# Substitutions in an antibody Fv against a phage connector protein

The target was the phage gp6-like head-tail connector protein from Lactobacillus.

Target sequence: MTLDELKTQLLQELNLDDTEENQSTLNALVEDSLSFVKDSVDSKADTEEMLQDGMFVRAVKTLATQMFYDRTLANGTSIGLRMMLSHLKGKVGSNGWLR

Starting Fv, numbered sequentially along each chain: VH: QVQLVQSGAEVKKPGASVKVSCKASGYTFTSYAISWVRQAPGQGLEWMGVINGDGNAYYAQKLQGRVTMTTDTSTSTAYMELRSLRSDDTAVYYCARLKAPILDVWGQGTTVTVSS VL: DIQMTQSPSSLSASVGDRVTITCRASEDVSIFLSWYQQKPGKAPKLLIYAADKLQTGVPSRFSGSGSGTDFTLTISSLQPEDFATYYCQQNDKRQTFGQGTKLEIK

Predicted complex (target, then binder):
């Protein structure tokens, strides 16, 4: 999927009012979460290639959702996110993502 | 372009309260949290707490019960109030934008001096 | 709160030296670790985030490594402007800082 498709899907999944404020906030958090999850796994990997992995997409959505409801992350990242990051790191070979 | 501008220096007596303001500009205030960090003279950075743009806050365990953080979204301003001041609360108080998980933009600092 | 311990508390080095500062968390913080530089009289400046990612505008002589509980900041070739105090900060659960490392240039 594309980044724009991910943003659209998450807005719908969260059942948010389709306001300019909600779109602007969620889009920024998706971009930030994508950068963070990608950097946690393999910062040099191709983003479009990583977006084809269902668990990568779920990790980005999970982090963005958590930040949407709590920008502080004061209670830490979810156990599910940590498990997904660990699994995704297992897909990084000696030559990078899925190599 | 992103800026956090803090209120001016304060001198307080023990037992008083202080409220420091932090005015944000150059971004959508409610999209990011604000952290508060203090630094006593010659000492390290001490995290005090964090507040969402919608007013939900979490405080450092050491300060729980003495600190209140609030926001005013109409003025894009965060506030930190520290009550029952003691001399060891003398510090520079910083606000910083939390672009979770990083503190990417910092205010200039507010010196609070607590002396009898 | 998660405790962050930096080592050493201070060090002296010469221009051109390779400098290493370590940070240890009391519990696993994954990669949620940042490094800050603070010069006297100024607010801290973000150097490294996500354990090893260089913030925009930070010179490439700075690098970070580690995950879990043990983290390292490295300056590959020390410059005169690198005289400062360096702090690690965990941002996994609440946000706590290490006590700082004061870097003095000989």
């Amino acid at each position: 999927m594309t980044l724009d498709e991910l943003k659209t899907q998450l807005l719908q999944e969260l059942n948010l009012d389709d306001t300019e404020e909600n779109q602007s906030t969620l889009n920024a958090l998706v971009e930030d979460s994508l950068s963070f999850v990608k950097d946690s796994v393999d910062s040099k990997a191709d983003t479009e290639e990583m977006l084809q992995d269902g668990m990568f997409v779920r990790a980005v959505k999970t982090l963005a959702t958590q930040m949407f409801y709590d920008r502080t992350l004061a209670n830490g990242t979810s156990i599910g996110l940590r498990m997904m990051l660990s699994h995704l790191k297992g897909k990084v070979g000696s030559n990078g993502w899925l190599r | 372009q992103v800026q956090l501008v803090q209120s001016g220096a304060e001198v307080k007596k023990p037992g008083a309260s202080v409220k420091v303001s932090c005015k944000a500009s150059g971004y959508t205030f409610t999209s990011y949290a604000i952290s508060w960090v203090r630094q006593a003279p010659g000492q390290g950075l001490e995290w005090m707490g964090v507040i969402n743009g919608d007013g939900n806050a979490y405080y450092a365990q050491k300060l729980q019960g003495r600190v209140t953080m609030t926001t005013d979204t109409s003025t894009s301003t965060a506030y930190m109030e520290l009550r029952s001041l003691r001399s060891d609360d003398t510090a520079v108080y910083y606000c910083a934008r939390l672009k979770a998980p990083i503190l990417d933009v910092w205010g200039q600092g507010t010196t609070v001096t607590v002396s009898s | 709160d998660i405790q962050m311990t930096q080592s050493p508390s201070s060090l002296s080095a010469s221009v051109g030296d390779r400098v290493t500062i370590t940070c240890r968390a009391s519990e696993d913080v994954s990669i949620f670790l940042s490094w800050y530089q603070q010069k006297p009289g100024k607010a801290p400046k973000l150097l490294i985030y996500a354990a090893d990612k260089l913030q925009t505008g930070v010179p490439s002589r700075f690098s970070g490594s580690g995950s879990g509980t043990d983290f390292t900041l490295t300056i590959s070739s020390l410059q005169p402007e690198d005289f400062a105090t360096y702090y690690c900060q965990q941002n996994d659960k609440r946000q706590t800082f290490g006590q700082g490392t004061k870097l003095e240039i000989k």

All structures and binding outcomes described here were computed, not measured.

## 1. Heavy-chain Thr30Ser + light-chain Ile31Gln

The backbone of heavy-chain Thr30 hydrogen-bonded to target Arg71, and light-chain Ile31 rested against target Ser40. The sequence containing both substitutions was predicted to bind about as tightly as before, so the parent sequence was retained.

Gln31 kept the Ser40 contact and hydrogen-bonded to target Lys89, but Ser30 only grazed Arg71, and heavy-chain Asn52 lost its hydrogen bond to target Asp70. Gains and losses may have cancelled.

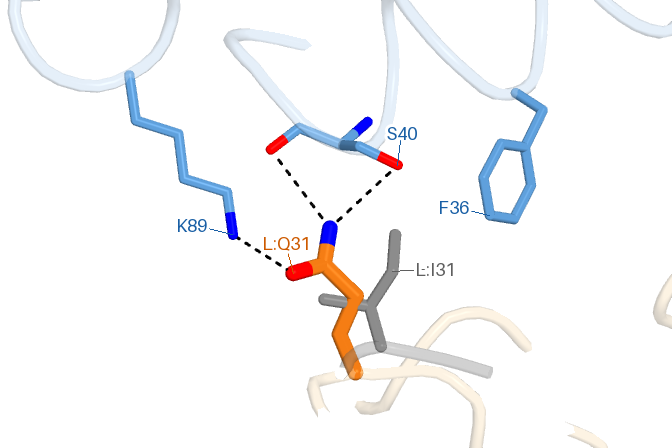
Light-chain Ile31Gln, with the old side chain gray, the new one orange, and target Phe36, Ser40 and Lys89 blue. These views use one predicted model apiece and draw its polar contacts as dashes; the text counts only contacts that most of the models share.

## 2. Heavy-chain Asn52Lys

Asn52 hydrogen-bonded to target Asp70 and the backbone of target Arg71 and Thr72. In the Asn52Lys variant, the modelled interaction was weakened, and the candidate was dropped.

No reliable binding geometry emerged, so contacts could not explain the result. A long, positive side chain may have been unwelcome beside Arg71.

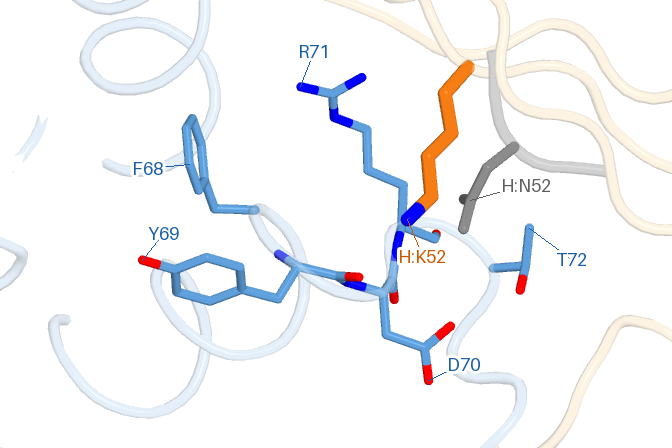
Heavy-chain Asn52Lys with target Asp70, Arg71 and Thr72.

## 3. Heavy-chain Tyr58Arg

Tyr58 lay against Thr72 and Ala74 in a target loop. With Tyr58Arg, the binder appeared in the prediction to bind less tightly, and tyrosine was kept.

The arginine's placement was too uncertain to interpret. Possibly a flexible, charged side chain covered these small residues less well than a flat ring.

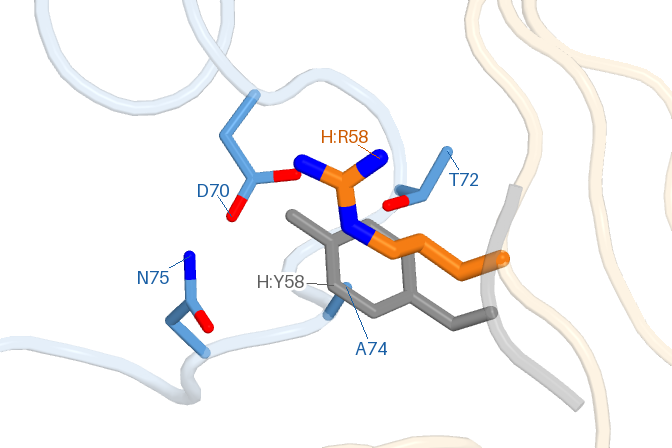
Heavy-chain Tyr58Arg with target Thr72, Ala74 and Asn75.

## 4. Light-chain Lys53Asn + Asn91Ser

Lys53 touched target Asp39 and Ser43 and hydrogen-bonded to the Asp39 backbone, while Asn91 had no persistent target contact. The sequence containing Lys53Asn + Asn91Ser was predicted to bind more tightly and became the parent sequence.

Asn53 kept the Asp39 contacts, and Ser91 still had no steady partner. Light-chain Ser30 and Tyr49 gained contacts with target Arg82 and Asp39, respectively, while light-chain Ile31 left target Ser40 and light-chain Arg94 lost a hydrogen bond to target Ala74. The light chain may have resettled, though neither substitution could be credited alone.

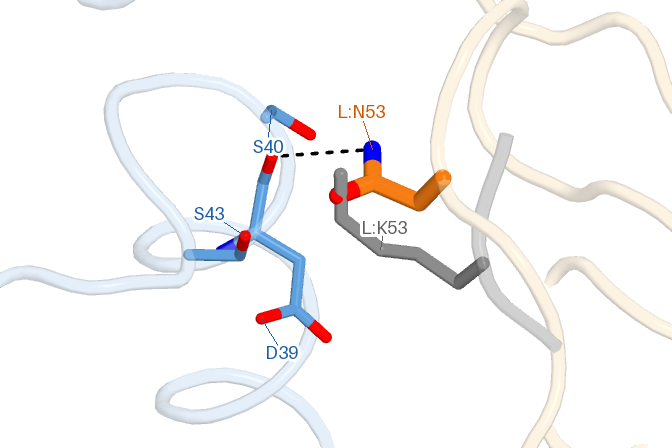
Light-chain Lys53Asn with target Asp39, Ser40 and Ser43.

## 5. Light-chain Asp92Ala

Asp92 formed a salt bridge with target Arg82 and a hydrogen bond to target Thr77. In the Asp92Ala variant, the computed interaction was strengthened, and the substitution was carried forward.

Ala92 gave up the salt bridge and bonded to Thr77 backbone to backbone. Heavy-chain Ile102 now reached target Phe36, and light-chain Ile31 reached target Ser40 and Leu85. This packing plausibly outweighed the charge pair, whose formation carries a cost in shed water.

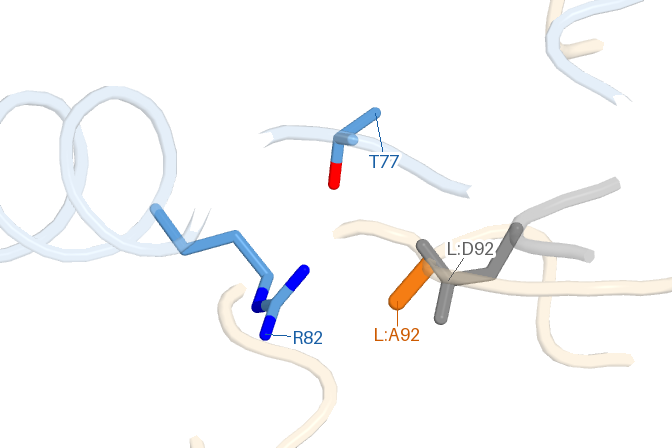
Light-chain Asp92Ala with target Thr77 and Arg82.

## 6. Heavy-chain Pro101Phe

Pro101, in CDR-H3, touched only target Phe36. With Pro101Phe, the binder was expected to bind more tightly, and this candidate became the parent sequence.

Phe101 retained Phe36 and extended to target Leu63, Leu73 and Thr77, although heavy-chain Ala100 lost contact with Leu73. The larger ring probably filled a mostly hydrophobic recess that proline could not span.

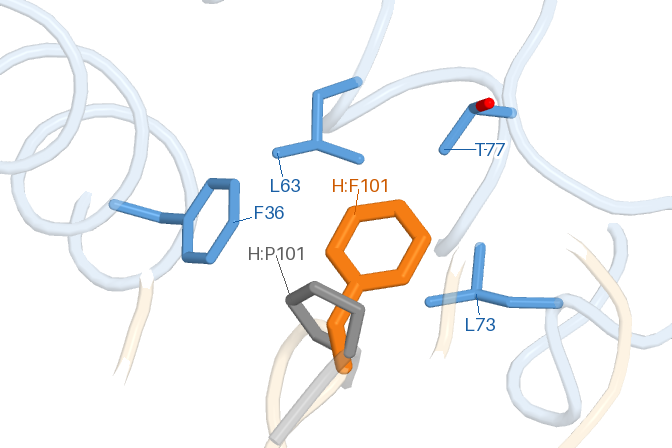
Heavy-chain Pro101Phe with target Phe36, Leu63, Leu73 and Thr77.

## 7. Light-chain Ala92Asp

Ala92 held target Thr77 through a hydrogen bond between backbones. The sequence containing the restored aspartate was predicted to bind more tightly and was adopted.

Asp92 recovered its hydrogen bond to Thr77 and salt bridge with target Arg82. Heavy-chain Tyr58 and light-chain Arg94 gained hydrogen bonds to target Asn75 and Ala74, respectively, while some packing against target Phe36, Arg82 and Leu85 disappeared. Since opposite substitutions had each been favored, the preference here may have depended on the surroundings, which now included heavy-chain Phe101.

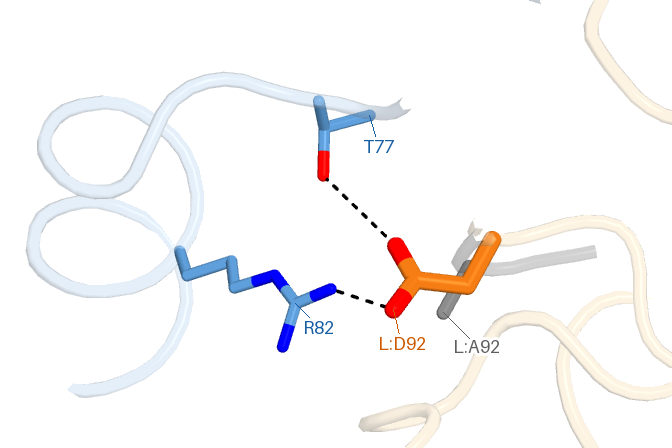
Light-chain Ala92Asp with target Thr77 and Arg82.

## 8. Heavy-chain Ile51Tyr + light-chain Ile31Tyr + Asp92Glu + Arg94Tyr

Heavy-chain Ile51 grazed target Thr72. In the light chain, Ile31 touched target Phe36, Asp92 engaged target Thr77 and Arg82, and Arg94 shared a backbone hydrogen bond with target Ala74. In this variant, the modelled interaction was weakened, and the parent sequence stood.

Glu92 preserved the salt bridge and Tyr31 lay against target Ser40 and Leu85, but Tyr51 found no lasting partner and Tyr94 lost the backbone bond. Heavy-chain Ala33 and Asn52 also lost contacts along target Asp70 to Thr72. Added bulk may have disturbed the hold on this loop, though no single cause was isolated.

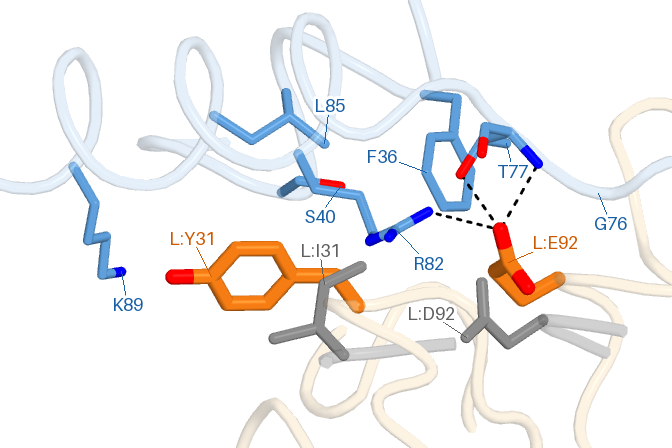
Light-chain Asp92Glu + Ile31Tyr with target Phe36, Ser40, Thr77, Arg82 and Leu85.

## 9. Heavy-chain Ser31Tyr

Ser31 made only glancing contact with target Thr25, Leu29 and Arg71. With Ser31Tyr, the modelled binder appeared to bind more tightly, and the substitution was kept.

Tyr31 lay along target Ser24, Thr25 and Ala28, and its backbone hydrogen-bonded to Arg71. These small helical residues probably offered a surface that a ring could cover but serine could scarcely reach.

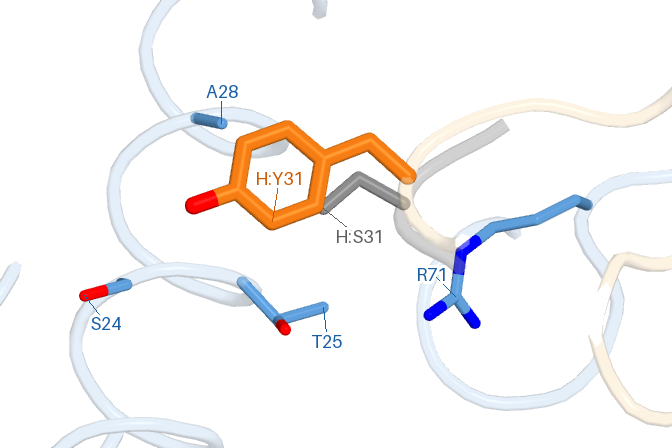
Heavy-chain Ser31Tyr with target Ser24, Thr25, Ala28 and Arg71.

## 10. Heavy-chain Asn52Ser

Asn52 hydrogen-bonded to target Asp70 and the backbone of target Arg71 and Thr72. The sequence containing Asn52Ser was computed to bind with roughly unchanged tightness and was not adopted.

Ser52 merely rested against Arg71. The lost hydrogen bonds apparently contributed little net stability, suggesting that lysine had suffered here from its size or charge.

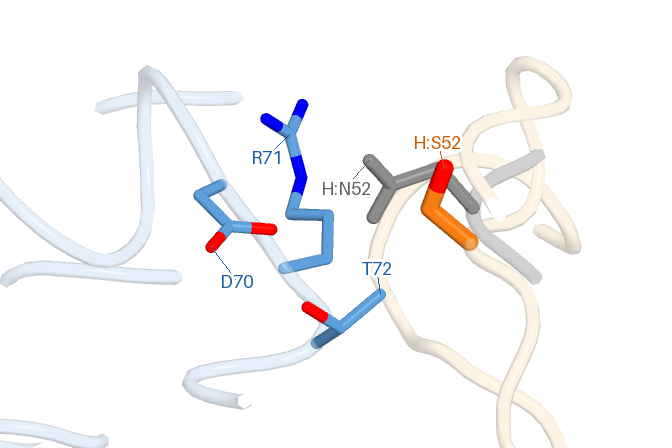
Heavy-chain Asn52Ser with target Asp70, Arg71 and Thr72.

## 11. Heavy-chain Lys99Tyr

Lys99, in CDR-H3, formed a salt bridge with target Asp32. In the Lys99Tyr variant, the predicted interaction was weakened, so lysine stayed.

Tyr99 still touched Asp32 and hydrogen-bonded to it, but a neutral hydroxyl was probably a poorer partner for this carboxylate than a positive charge.

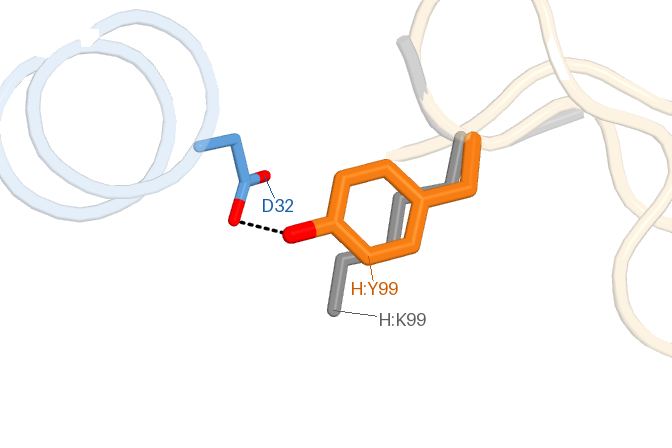
Heavy-chain Lys99Tyr with target Asp32.

## 12. Heavy-chain Val50Ile + Tyr58Trp + light-chain Ser30Asp + Phe32Tyr

Heavy-chain Val50 touched target Thr72, and Tyr58 covered target Thr72 and Ala74. Light-chain Ser30 met target Arg82, and Phe32 met target Phe36 and Thr77. With these substitutions, the binder was expected to bind far less tightly, and the candidate was discarded.

Ile50 kept its contact, and Trp58 and Tyr32 added hydrogen bonds to Thr72 and Thr77, respectively. Asp30, despite its charge, left Arg82 and only brushed target Lys89. The contacts did not explain so large a decline, though crowding or burial of polar groups may have contributed.

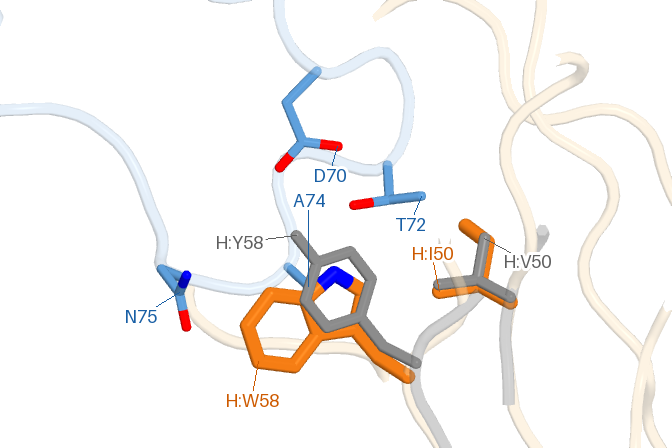
Heavy-chain Tyr58Trp + Val50Ile with target Thr72, Ala74 and Asn75.

## 13. Heavy-chain Asn52Ser + light-chain Ser30Leu + Asp92Ala + Lys93Gly

Heavy-chain Asn52 hydrogen-bonded along target Asp70 to Thr72. In the light chain, Ser30 touched target Arg82, Asp92 engaged target Thr77 and Arg82, and Lys93 lay against target Gly76. The sequence containing all four substitutions was predicted to bind more tightly and became the parent sequence.

Leu30 spanned target Arg82 and Leu85, and Ala92 kept the backbone bond to Thr77 without the salt bridge. Ser52 touched only target Arg71, and Gly93 made little contact. Heavy-chain Ala100 and Ile102 both gained contact with target Phe36. Nonpolar packing may have more than repaid the lost polar bonds. Asn52Ser alone had been neutral, which pointed toward the light-chain substitutions without distinguishing among them.

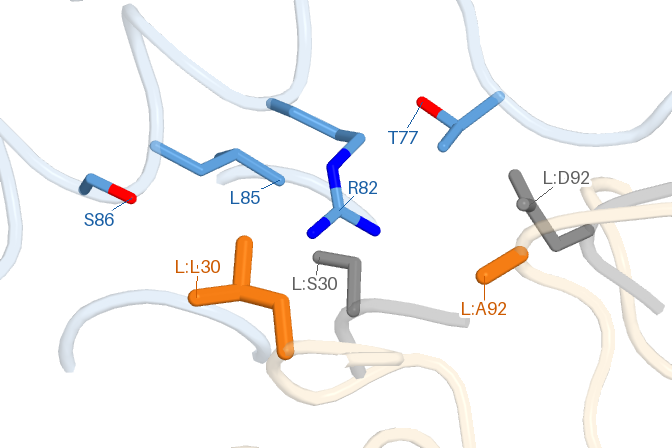
Light-chain Asp92Ala + Ser30Leu with target Thr77, Arg82 and Leu85.

## 14. Heavy-chain Phe101Trp

Phe101 sat among target Phe36, Leu63, Leu73, Gly76, Thr77 and Leu81. In the Phe101Trp variant, the computed interaction was weakened, and phenylalanine was retained.

Trp101 kept all these neighbors, reached target Gln66 and hydrogen-bonded to the Leu73 backbone, while light-chain Ile31 lost target Lys89. The contacts gave no clear explanation, but a recess that suited phenylalanine better than proline may have been too tight for tryptophan.

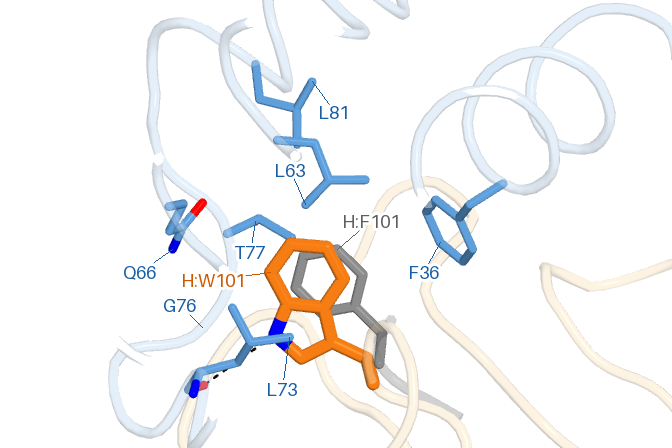
Heavy-chain Phe101Trp with target Phe36, Leu63, Gln66, Leu73 and Leu81.

## 15. Heavy-chain Ala33Tyr + light-chain Phe32His

Heavy-chain Ala33 fitted against target Arg71 and Thr72, and light-chain Phe32 against target Phe36, Thr77 and Leu85. With both substitutions, the modelled binder appeared to bind far less tightly, and neither was kept.

His32 retained only Phe36. Tyr33 reached target Leu73 and hydrogen-bonded to the backbone of target Asp70, but heavy-chain Tyr31, Leu98 and Ile102 lost interactions with Arg71, Thr72 and Phe36, respectively. Tyrosine may have displaced the target loop, histidine may have thinned the hydrophobic packing, or both.

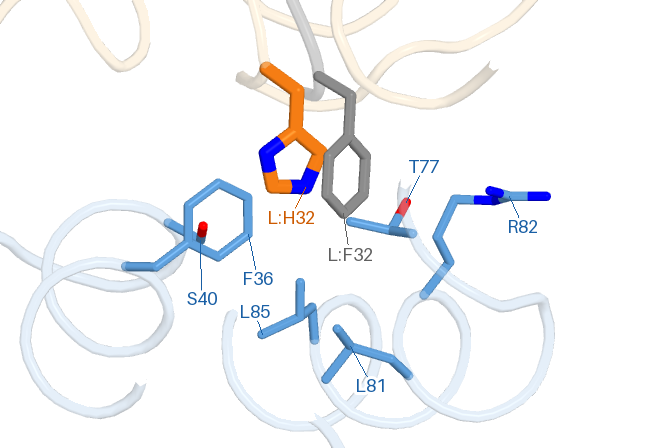
Light-chain Phe32His with target Phe36, Thr77 and Leu85.

## The resulting design and the target's preferences

Candidate 13 was the best overall and was predicted to bind far more tightly than the starting Fv, with a confidently modelled interface. It carried heavy-chain Ser31Tyr + Asn52Ser + Pro101Phe and light-chain Ser30Leu + Lys53Asn + Asn91Ser + Asp92Ala + Lys93Gly.

Final sequence: VH: QVQLVQSGAEVKKPGASVKVSCKASGYTFTYYAISWVRQAPGQGLEWMGVISGDGNAYYAQKLQGRVTMTTDTSTSTAYMELRSLRSDDTAVYYCARLKAFILDVWGQGTTVTVSS VL: DIQMTQSPSSLSASVGDRVTITCRASEDVLIFLSWYQQKPGKAPKLLIYAADNLQTGVPSRFSGSGSGTDFTLTISSLQPEDFATYYCQQSAGRQTFGQGTKLEIK

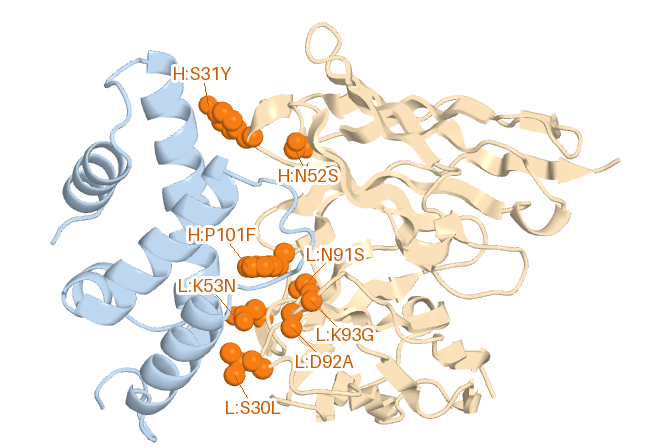
The final complex, with the target pale blue, the binder pale orange and side chains differing from the start as orange spheres.

The predictions favored a hydrophobic center around target Phe36, with phenylalanine at heavy-chain 101, supported by heavy-chain Ala100 and Ile102 and light-chain Phe32. They also favored tyrosine at heavy-chain 31 against target Thr25 and Ala28, a positive lysine at heavy-chain 99 opposite target Asp32, and tyrosine at heavy-chain 58 over target Thr72 and Ala74.

Light-chain Leu30 beside target Leu85 and light-chain Asn53 beside target Asp39 were favored as parts of combinations. Light-chain 92 accepted alanine or aspartate according to context, with either hydrogen-bonding to target Thr77.

The predictions disfavored lysine at heavy-chain 52, arginine at heavy-chain 58, tyrosine at heavy-chain 99, tryptophan at heavy-chain 101, and combinations that added bulk beside the target loop from Asp70 to Ala74. Extra hydrogen bonds were an unreliable guide to predicted affinity, and matching each side chain to the available space appeared to matter more.